# Reading an antibody interface, one step at a time

Our target is a TSCPD domain-containing protein.

Here is its sequence: MTETEYTYNPADGTDTCKISFNFELIEEEGKIIIKQLTIDGEKGCIGHNKSISLLVRDRVIQDLPIEELKEAGCKRASSCSQELAKALELLLKSRNELLE

And here is the antibody Fv we start from: VH: QVQLVESGGGVVQPGRSLRLSCAASGFEVQVVDMHWVRQTTGKGLEWVAIIRFLGVKKYYADSVKGRLTISRDNSKNTLYLQMNSLRVEDTALYYCARDFRKKLFEPGGLAIWGQGTMVTVSS VL: DIQMTQSPSTLSASVGDRVTITCRASQSISNDLAWYQQKPGKAPNLLIYKASNLLSGVPSRFSGSGSGTEFTLTISSLQPDDFATYYCQQYYNLATFGQGTRVEIK

Folding the sequences together gives this model.
């Protein structure tokens, strides 16, 4: 069992709530599991972000509804859900770059 | 094809600065661990720095800490080495390299290398 | 800081010889050791990772062994393509290369 920390920040210049996603991750048998998500920032939807953090705890990211998160917009050009989807997709890309 | 191409080397005087670039193709630099390694005839291979995948974690060899900075520009798919306060002992052929991994969170050896860019620090 | 020491620094051998290169770490590095081959004018080429695992495409005459502080690279029957410089590298804590072993034709 291997663990690491991963912080995702929305890109500079993107219209977002400017929150940071702080993941504590483990890898088991090729699956990436969120041990904890902490979302830093108080803009926008505090209750929504707390709920996301609780709902993703101990979840396998490969099982999360990433495509649906991309569709969960708000008044900003990129919502917190859409930025979460981007963060998760980068993790999956990193896994796909493993050799052999 | 996976490829790394370094550039930006040259001849500079001690105390000056230089920025090296490493253009990557066939993969995204942000999703892998990337390294700088340098080589001289006298010392052979010397590891310089690592920037970890997706994160902001960066580590440096003690000999370069505070003077050299690794970074990347994800939109250009390019790794950089900013070299400040250069010394004669920084003269070397500089390679960028991609880490080999069997598991996402564990480092491995350096499987993919560029051809290097030469930096000469002399008066 | 973990020091890596290779021996010998230079080795003369003939085609067909069994060649052994050693690498010693100043402290235990478990099996977090890689071996590289480098030919003049070219970048290093990764041969072995985790002390003993051959990378795909590396000839089976290459083998690695060891753990803790002492490691060996063995070429069972030296071929003309094997005349090169070999480096070990620990990746237990950051990274450190050995000084290299040049394998020359006798």
């Amino acid at each position: 069992m291997t663990e690491t920390e991963y912080t995702y920040n929305p890109a500079d210049g993107t219209d977002t709530c400017k929150i940071s996603f702080n993941f504590e991750l483990i890898e088991e048998e090729g699956k990436i599991i969120i041990k904890q998500l902490t979302i830093d920032g108080e803009k926008g939807c505090i209750g929504h972000n707390k709920s996301i953090s609780l709902l993703v705890r101990d979840r396998v990211i490969q099982d999360l509804p990433i495509e649906e998160l991309k569709e969960a917009g708000c008044k900003r050009a990129s919502s917190c859900s859409q930025e979460l989807a981007k963060a998760l997709e980068l993790l999956l890309k990193s896994r796909n770059e493993l050799l052999e | 094809q996976v490829q790394l191409v370094e550039s930006g080397g040259g001849v500079v005087q001690p105390g000056r600065s230089l920025r090296l670039s490493c253009a990557a193709s066939g993969f995204e630099v942000q999703v892998v661990d990337m390294h700088w390694v340098r080589q001289t005839t006298g010392k052979g291979l010397e590891w310089v720095a690592i920037i970890r995948f997706l994160g902001v974690k960066k580590y440096y060899a003690d000999s370069v800490k505070g003077r050299l900075t690794i970074s990347r520009d994800n939109s250009k798919n390019t790794l950089y080495l900013q070299m400040n306060s250069l010394r004669v002992e920084d003269t070397a052929l500089y390679y960028c390299a991609r880490d080999f991994r069997k598991k996402l969170f564990e480092p491995g050896g350096l499987a993919i290398w560029g051809q290097g860019t030469m930096v000469t620090v002399s008066s | 800081d973990i020091q890596m020491t290779q021996s010998p620094s230079t080795l003369s051998a003939s085609v067909g010889d069994r060649v052994t290169i050693t690498c010693r770490a100043s402290q235990s590095i478990s099996n977090d050791l890689a071996w590289y081959q480098q030919k003049p004018g070219k970048a290093p080429n990764l041969l072995i990772y985790k002390a003993s695992n051959l990378l795909s495409g590396v000839p089976s005459r290459f083998s690695g062994s060891g753990s803790g502080t002492e490691f060996t690279l063995t070429i069972s029957s030296l071929q003309p393509d094997d005349f090169a410089t070999y480096y070990c590298q620990q990746y237990y804590n950051l990274a450190t290369f050995g000084q290299g072993t040049r394998v020359e034709i006798k």

Every structure and binding outcome we discuss is a computer prediction, not a measurement.

## Step 1: H:L54I, H:F100H and H:F105Y

H: and L: mark the antibody's heavy and light chains, each numbered sequentially; target residues have no prefix. H:L54, in CDR-H2, rests against Y6, L90 and L91. In CDR-H3, H:F100 meets L99, while H:F105 lies across T2 to T4 and L25 to E27.

One would expect this variant to bind far more weakly than the starting design, which remains the current lead. The antibody can no longer be placed reliably on the target. Altered branching or more polar rings may spoil a hydrophobic fit, but we cannot separate the three substitutions.

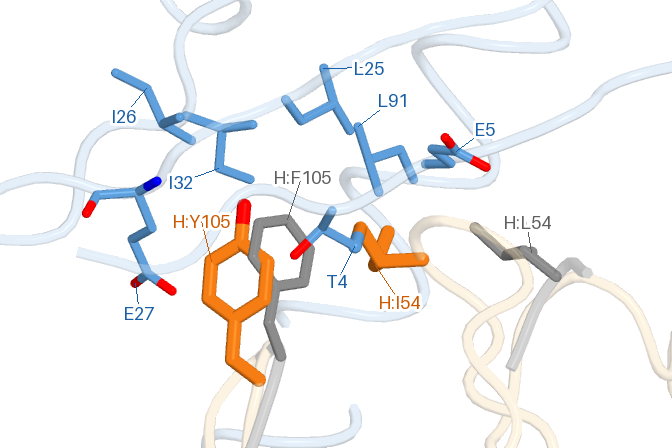
H:F105Y and H:L54I, with old side chains gray, new ones orange, and target residues, including T4, L25, E27 and L91, blue. In every panel, a dashed line is a polar contact in that particular model; the discussion ignores those that don't recur across predictions.

## Step 2: H:R101P and H:K102E

In CDR-H3, H:R101 makes a backbone-to-backbone hydrogen bond with L99, and H:K102 only grazes L98, L99 and E100 at the target's C-terminus.

Introduce proline and glutamate, and what you get is a predicted improvement in binding, so both carry forward. H:P101 keeps the hydrogen bond and leans on L98, while H:E102 settles against L99. Nearby, H:L104 gains contact with L98, and L:Y49 with L99. Proline restricts the backbone and may steady the loop against this tail, though the charge change could contribute too.

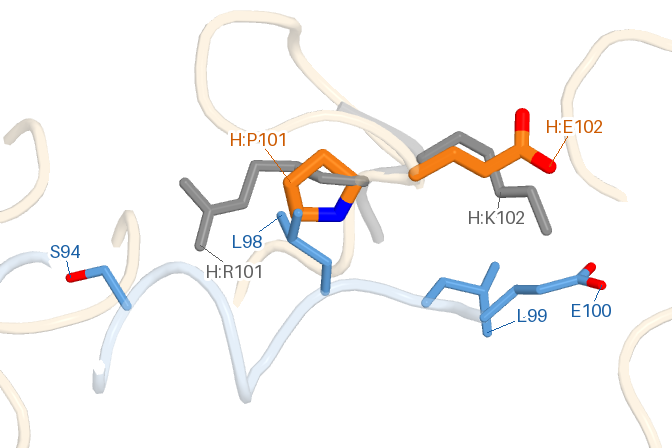
H:R101P and H:K102E beside target residues S94, L98, L99 and E100.

## Step 3: H:E28Q, H:R98G and H:L104A

Now we change two salt-bridge partners: H:E28 in CDR-H1 pairs with K93, and H:R98 in CDR-H3 with E97. H:L104 contacts I32, S94 and L98, and its backbone hydrogen-bonds to E27.

So, this variant versus the current lead: predicted binding is much weaker, and we leave it behind. No dependable complex emerges. Removing two charge pairs and most of a leucine probably takes away too much at once.

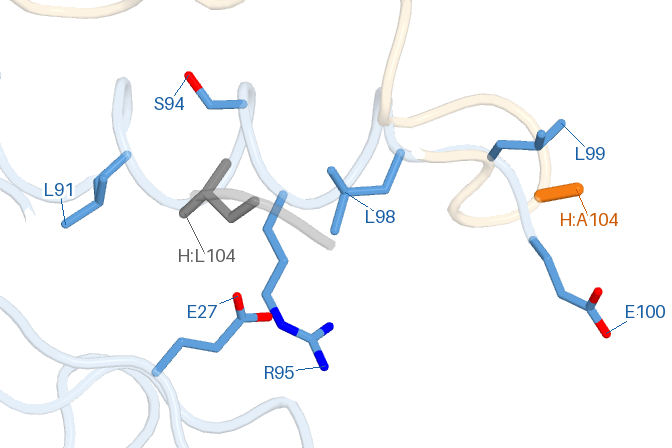
H:L104A, laid onto the earlier design's pose, near E27, S94, R95 and L98.

## Step 4: H:L54K and H:G55R

Two positive side chains go into CDR-H2. H:L54 sits against Y6, L90 and L91, while H:G55 has no lasting target contact.

Against the current lead, the variant loses heavily on predicted affinity and is dropped. Its placement is uncertain, but a charged lysine plausibly suits that hydrophobic patch poorly. Replacing glycine may also strain the loop.

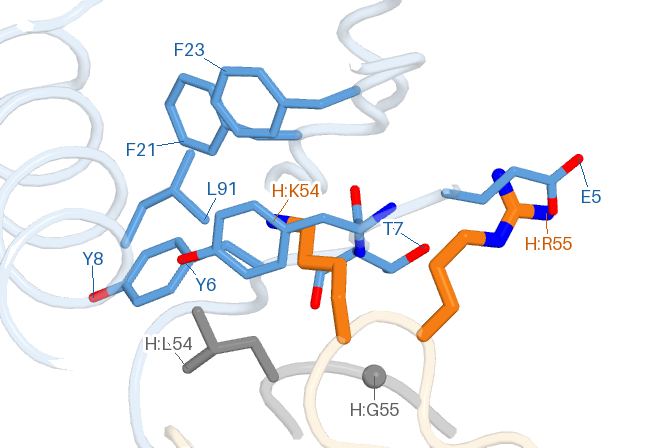
H:L54K and H:G55R, overlaid on the earlier pose, with E5, Y6, Y8 and L91.

## Step 5: H:E28D, H:E102R and H:K103N

We shorten H:E28, the partner of K93, and reverse the charge of H:E102, which lies against L99. We also neutralize H:K103, which just brushes E27 and L98.

In the predictions, this combination appears to compromise binding severely, so the current lead stands. Without a trustworthy complex, contacts cannot tell us why.

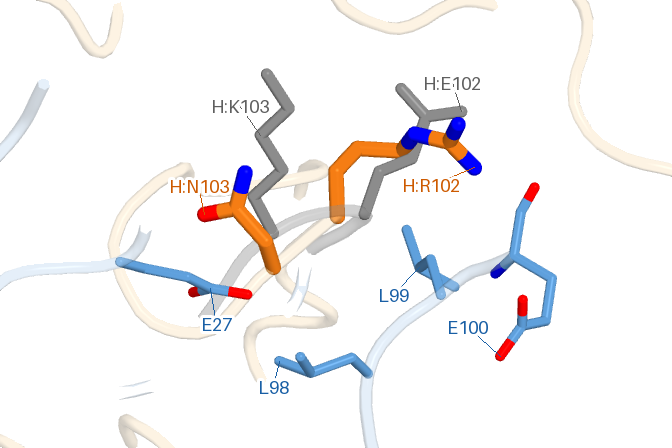
H:E102R and H:K103N with target residues E27, L98, L99 and E100.

## Step 6: H:F53Y and H:P101I

H:F53, in CDR-H2, touches S94 and now acquires a hydroxyl. Isoleucine replaces H:P101, which contacts L98 and bonds to the backbone of L99.

This pair likely disfavors complex formation, by a large computed margin, and neither is kept. The binding arrangement is unresolved. Perhaps the hydroxyl lacks a partner, or isoleucine, which branches close to the backbone, distorts CDR-H3.

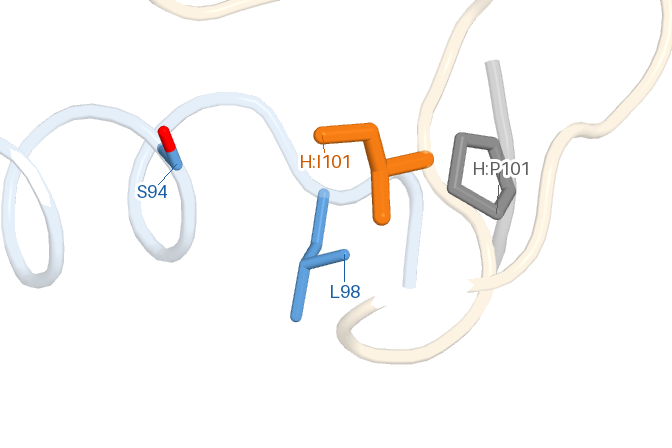
H:P101I next to target residues S94 and L98.

## Step 7: H:L54F and H:L104T

Here two leucines change. H:L54, against Y6, L90 and L91, becomes aromatic. H:L104, against I32, S94 and L98, becomes smaller and more polar.

One would expect this variant to bind far less tightly than the current lead, which we keep. We have no reliable new contacts to inspect. The ring may crowd one patch, or threonine may leave the other underfilled.

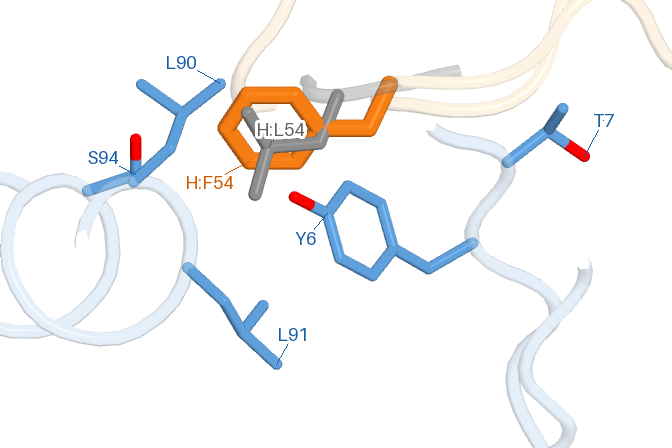
H:L54F among target residues Y6, T7, L90, L91 and S94.

## Step 8: H:P101V and H:E102I

Back to the tail, where H:P101 and H:E102 lie along L98 and L99. Both become branched hydrophobic residues.

Make these substitutions and you get a steep decline in predicted binding, so we discard them. The complex becomes poorly defined. Valine and isoleucine both favor extended backbones, so they may reshape the loop, however well their greasy surfaces match the target's leucines.

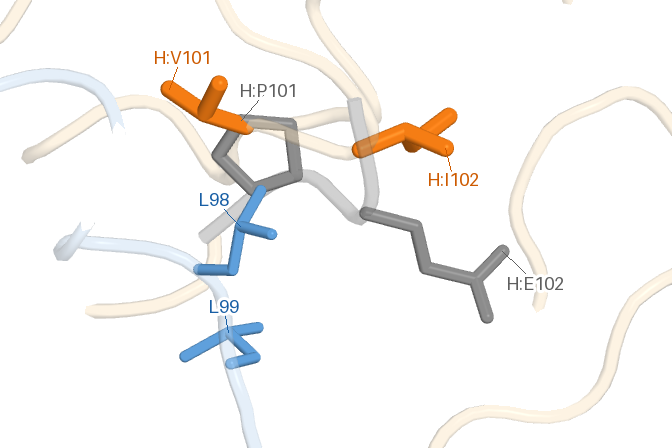
H:P101V and H:E102I alongside target residues L98 and L99.

## Step 9: H:R98F, H:E102N and L:L55W

H:R98 holds the salt bridge to E97. H:E102 touches L99, as does L:L55 in CDR-L2.

So, variant versus current lead: the variant is modelled to bind far more weakly, and goes no further. It finds no convincing position on the target. Phenylalanine cannot replace the charge pair, and tryptophan may crowd L99, but no single cause is isolated.

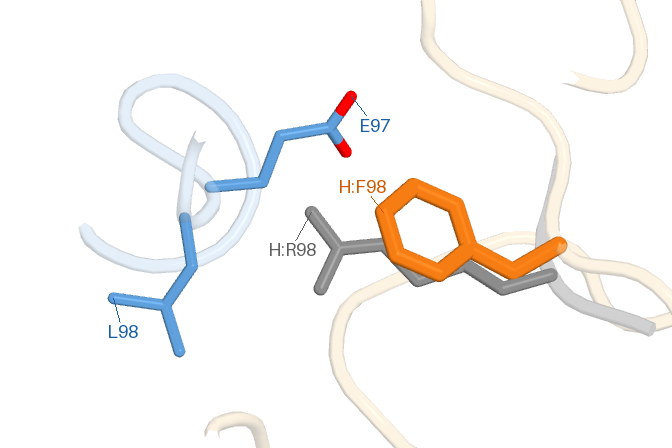
H:R98F with target residues E97 and L98.

## Step 10: H:V31L, H:P101R and H:E102K

H:V31, in CDR-H1, sits on the helix at K93 and S94, with a backbone hydrogen bond to S94. We enlarge it and restore the original residues at H:101 and H:102, facing L98 and L99.

Against the current lead, this variant roughly ties on predicted affinity and is not adopted. H:L31 additionally reaches E97, and H:R98 gains a hydrogen bond to that residue's backbone. Meanwhile H:K102 only skims the tail, and H:L104 and L:Y49 lose their contacts there.

Notice that this is simply the starting design plus H:V31L. Since it matches a design that beat the start, leucine appears to offset the cost of undoing step 2.

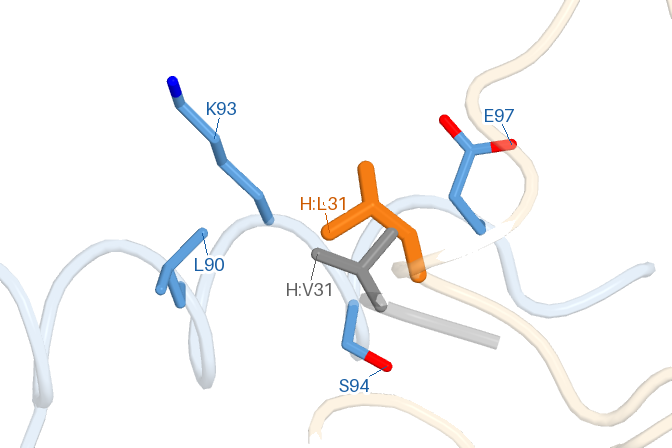
H:V31L beside target residues L90, K93, S94 and E97.

## Step 11: H:V31F and H:V32A

Staying in CDR-H1, we put a ring at H:V31, over K93 and S94, and trim H:V32, which touches E97.

By the calculation, the pair appears to weaken binding sharply, and the current lead holds. No clear binding geometry remains. Phenylalanine may be too bulky where leucine fits, or alanine may give up useful contact with E97.

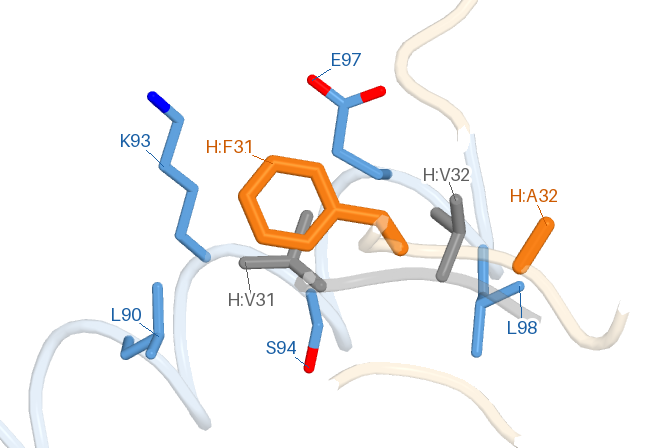
H:V31F and H:V32A near target residues K93, S94, E97 and L98.

## Step 12: H:Q30L and H:F100R

H:Q30, in CDR-H1, contacts L90 and becomes hydrophobic. H:F100 contacts L99 and becomes charged.

Together they are predicted to strongly disfavor complex formation, so both are dropped. The modelled complex is too uncertain to read. Arginine may be a poor neighbor for L99, although we cannot rule out the glutamine substitution.

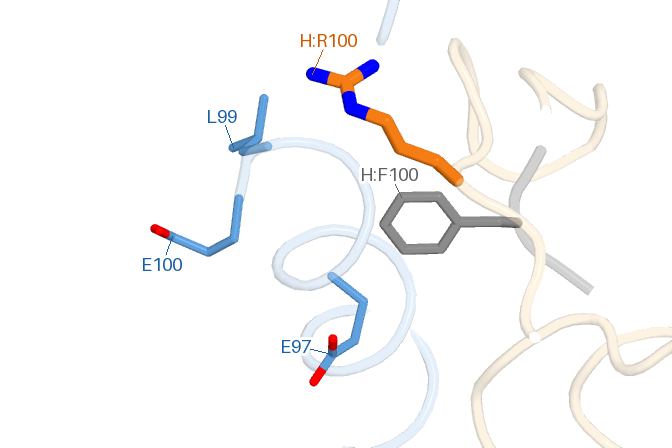
H:F100R with target residues E97, L99 and E100.

## Step 13: H:R98I and H:P101L

Two aliphatic side chains enter CDR-H3. They replace H:R98, paired with E97, and H:P101, which engages L98 and the backbone of L99.

One would expect much weaker binding than the current lead offers, and we move on without them. The antibody has no well-defined placement. Glycine, phenylalanine and isoleucine at H:98 all accompany large predicted losses, suggesting that the salt bridge matters, though each comes with other substitutions.

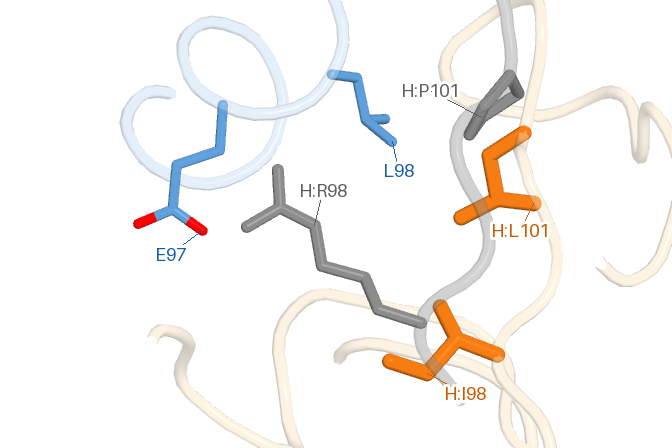
H:P101L and H:R98I beside target residues E97 and L98.

## Step 14: H:V31L and H:F100L

Leucine goes in twice: at H:V31, against K93 and S94, and at H:F100, against L99.

Introduce these and you get better predicted binding, making this the current lead. H:L31 again extends to E97 while keeping its hydrogen bond, and H:L100 still meets L99. H:V56 picks up Y6, and H:F105 adds a backbone hydrogen bond to E27.

There are losses too: the H:E28 salt bridge to K93, H:Q30 against L90, and H:F53 against S94. Those contacts appear dispensable here. The gain plausibly comes from combining the longer reach at H:31 with the tail contacts from step 2, though the share due to H:F100L is unknown.

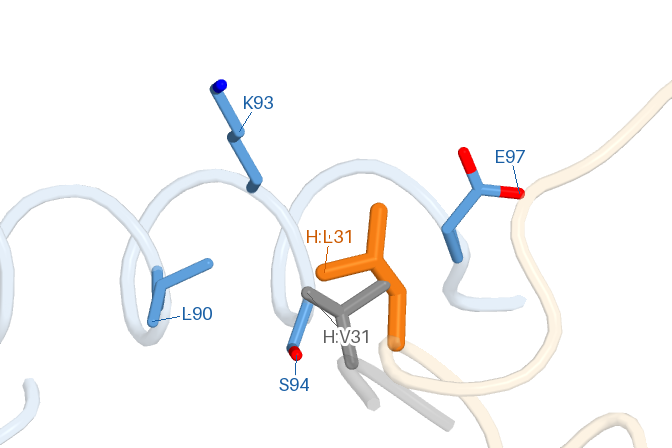
H:V31L against the target helix at L90, K93, S94 and E97.

## Step 15: H:F27H, H:V56K and H:F105N

Each heavy-chain CDR gets a more polar residue. H:F27 has only a glancing contact with E97, and H:V56 meets E5 and Y6. H:F105 covers T2 to T4 and L25 to E27.

So, this variant versus the current lead: computed binding is far weaker, and we set it aside. No credible arrangement is found. Losing the broad aromatic surface of H:F105 is a natural suspect, but the other two may contribute.

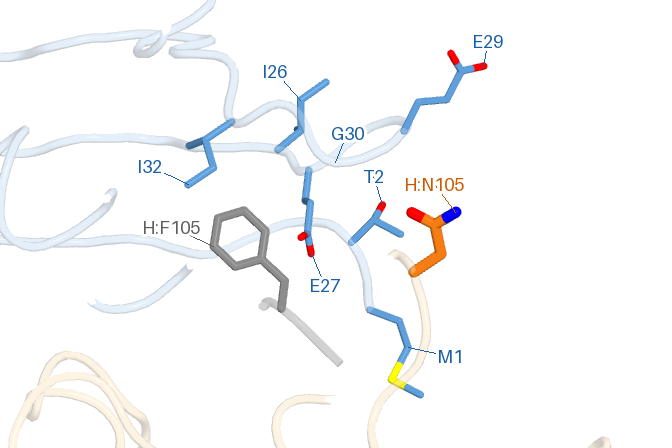
H:F105N, superimposed on the earlier pose, near T2, I26, E27 and I32.

## Step 16: H:L104F and H:E106W

Now we add rings on either side of H:F105. H:L104 touches S94 and L98 and bonds through its backbone to E27, while H:E106 scarcely reaches T2.

Against the current lead, the variant loses badly on predicted affinity and is not retained. Its position on the target is in doubt. Three consecutive aromatic residues may be more than this space accommodates.

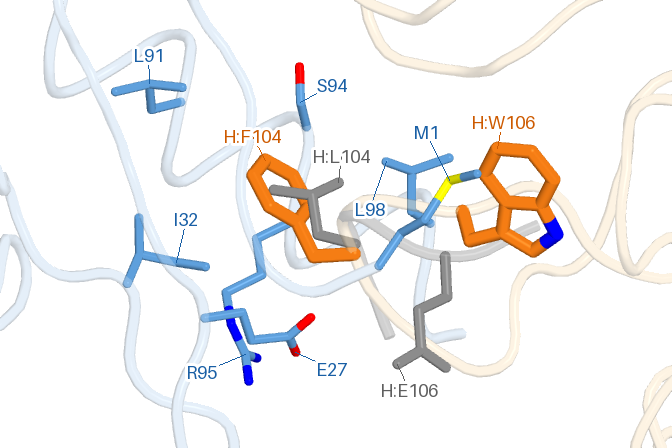
H:L104F and H:E106W with target residues including M1, E27, I32 and R95.

## Step 17: H:D33N, H:P107L and L:L94I

These positions lie in CDR-H1, CDR-H3 and CDR-L3, respectively. None of the old residues touches the target consistently.

In the predictions, the trio appears to boost binding, and all three join the current lead. The new residues make no steady target contact either, so contacts do not explain the gain. An indirect effect on loop shape or charge is possible.

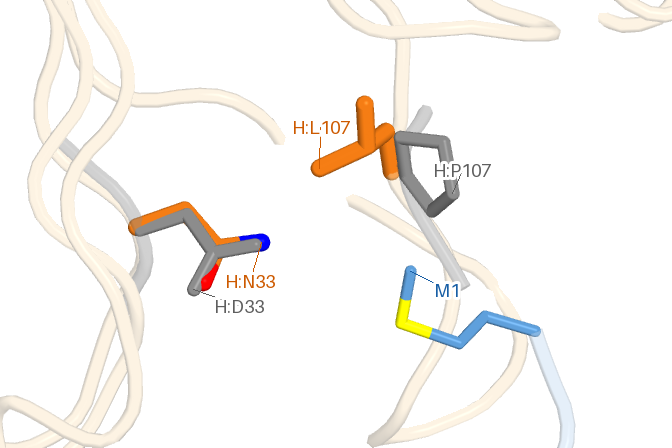
H:P107L and H:D33N, shown with target residue M1.

## Step 18: H:P101L and H:E102Y

Leucine replaces H:P101, which rests on L98 and hydrogen-bonds to L99. Tyrosine replaces H:E102, which lies against L99.

This pair likely disfavors complex formation, with a large predicted loss, so the current lead stays. Here we can inspect the contacts. H:L101 keeps those of proline and even adds E97, but H:Y102 only brushes the tail, and H:L104 loses L98. The loop may fit less well as a whole, despite the added contact.

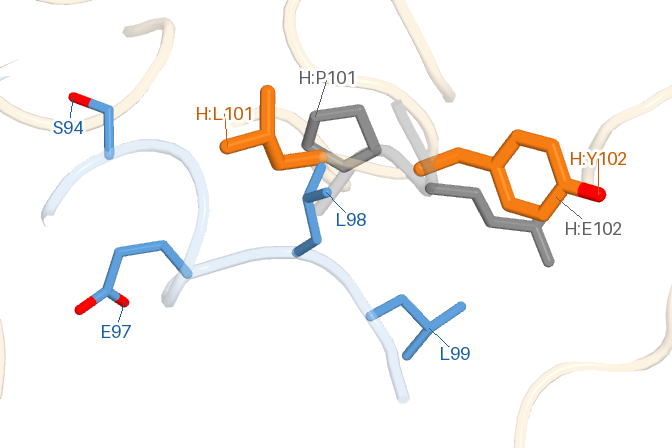
H:P101L and H:E102Y near target residues S94, E97, L98 and L99.

## What this target wants

The best design overall comes from step 17, with predicted binding far better than the start and a confidently modelled interface. It carries H:V31L, H:D33N, H:F100L, H:R101P, H:K102E, H:P107L and L:L94I.

Here is its sequence: VH: QVQLVESGGGVVQPGRSLRLSCAASGFEVQLVNMHWVRQTTGKGLEWVAIIRFLGVKKYYADSVKGRLTISRDNSKNTLYLQMNSLRVEDTALYYCARDLPEKLFELGGLAIWGQGTMVTVSS VL: DIQMTQSPSTLSASVGDRVTITCRASQSISNDLAWYQQKPGKAPNLLIYKASNLLSGVPSRFSGSGSGTEFTLTISSLQPDDFATYYCQQYYNIATFGQGTRVEIK

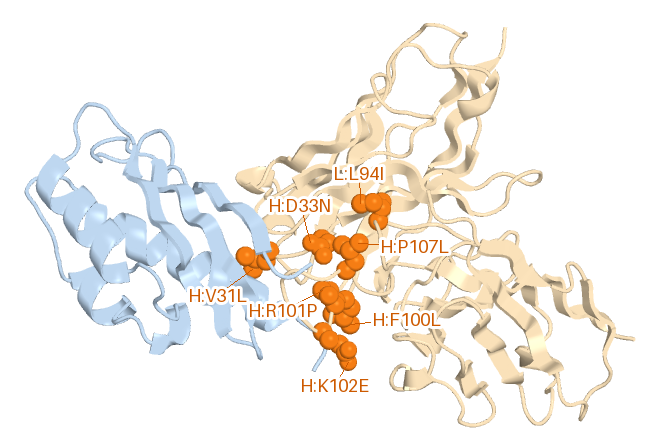
The whole final complex, with the target pale blue, the binder pale orange, and side chains that differ from the start as orange spheres.

Because substitutions come in groups, our lessons about single positions are inferences. Along the target's helix, the predictions favor medium-sized hydrophobic residues: H:L31 over K93, S94 and E97, H:L54 between Y6, L90 and L91, and H:L104 against I32, S94, R95 and L98. At E97, they favor a positive partner, H:R98, with H:V32 alongside.

On the strands, they favor H:V56 against E5 and Y6, and a nonpolar ring at H:105 spanning T2 to T4 and L25 to E27, with backbone hydrogen bonds from H:104 and H:105 to E27. At the tail, they favor H:P101 together with H:E102, while H:L100 and framework residue L:Y49 also meet L99.

What should you avoid? The predictions argue against removing the charge at H:98, making the hydrophobic contact residues polar or charged, resizing the leucines at H:54 and H:104, and putting branched aliphatic residues at H:101. They favor snug, moderately sized side chains on a CDR-H3 that stays close to both E27 and the target's tail.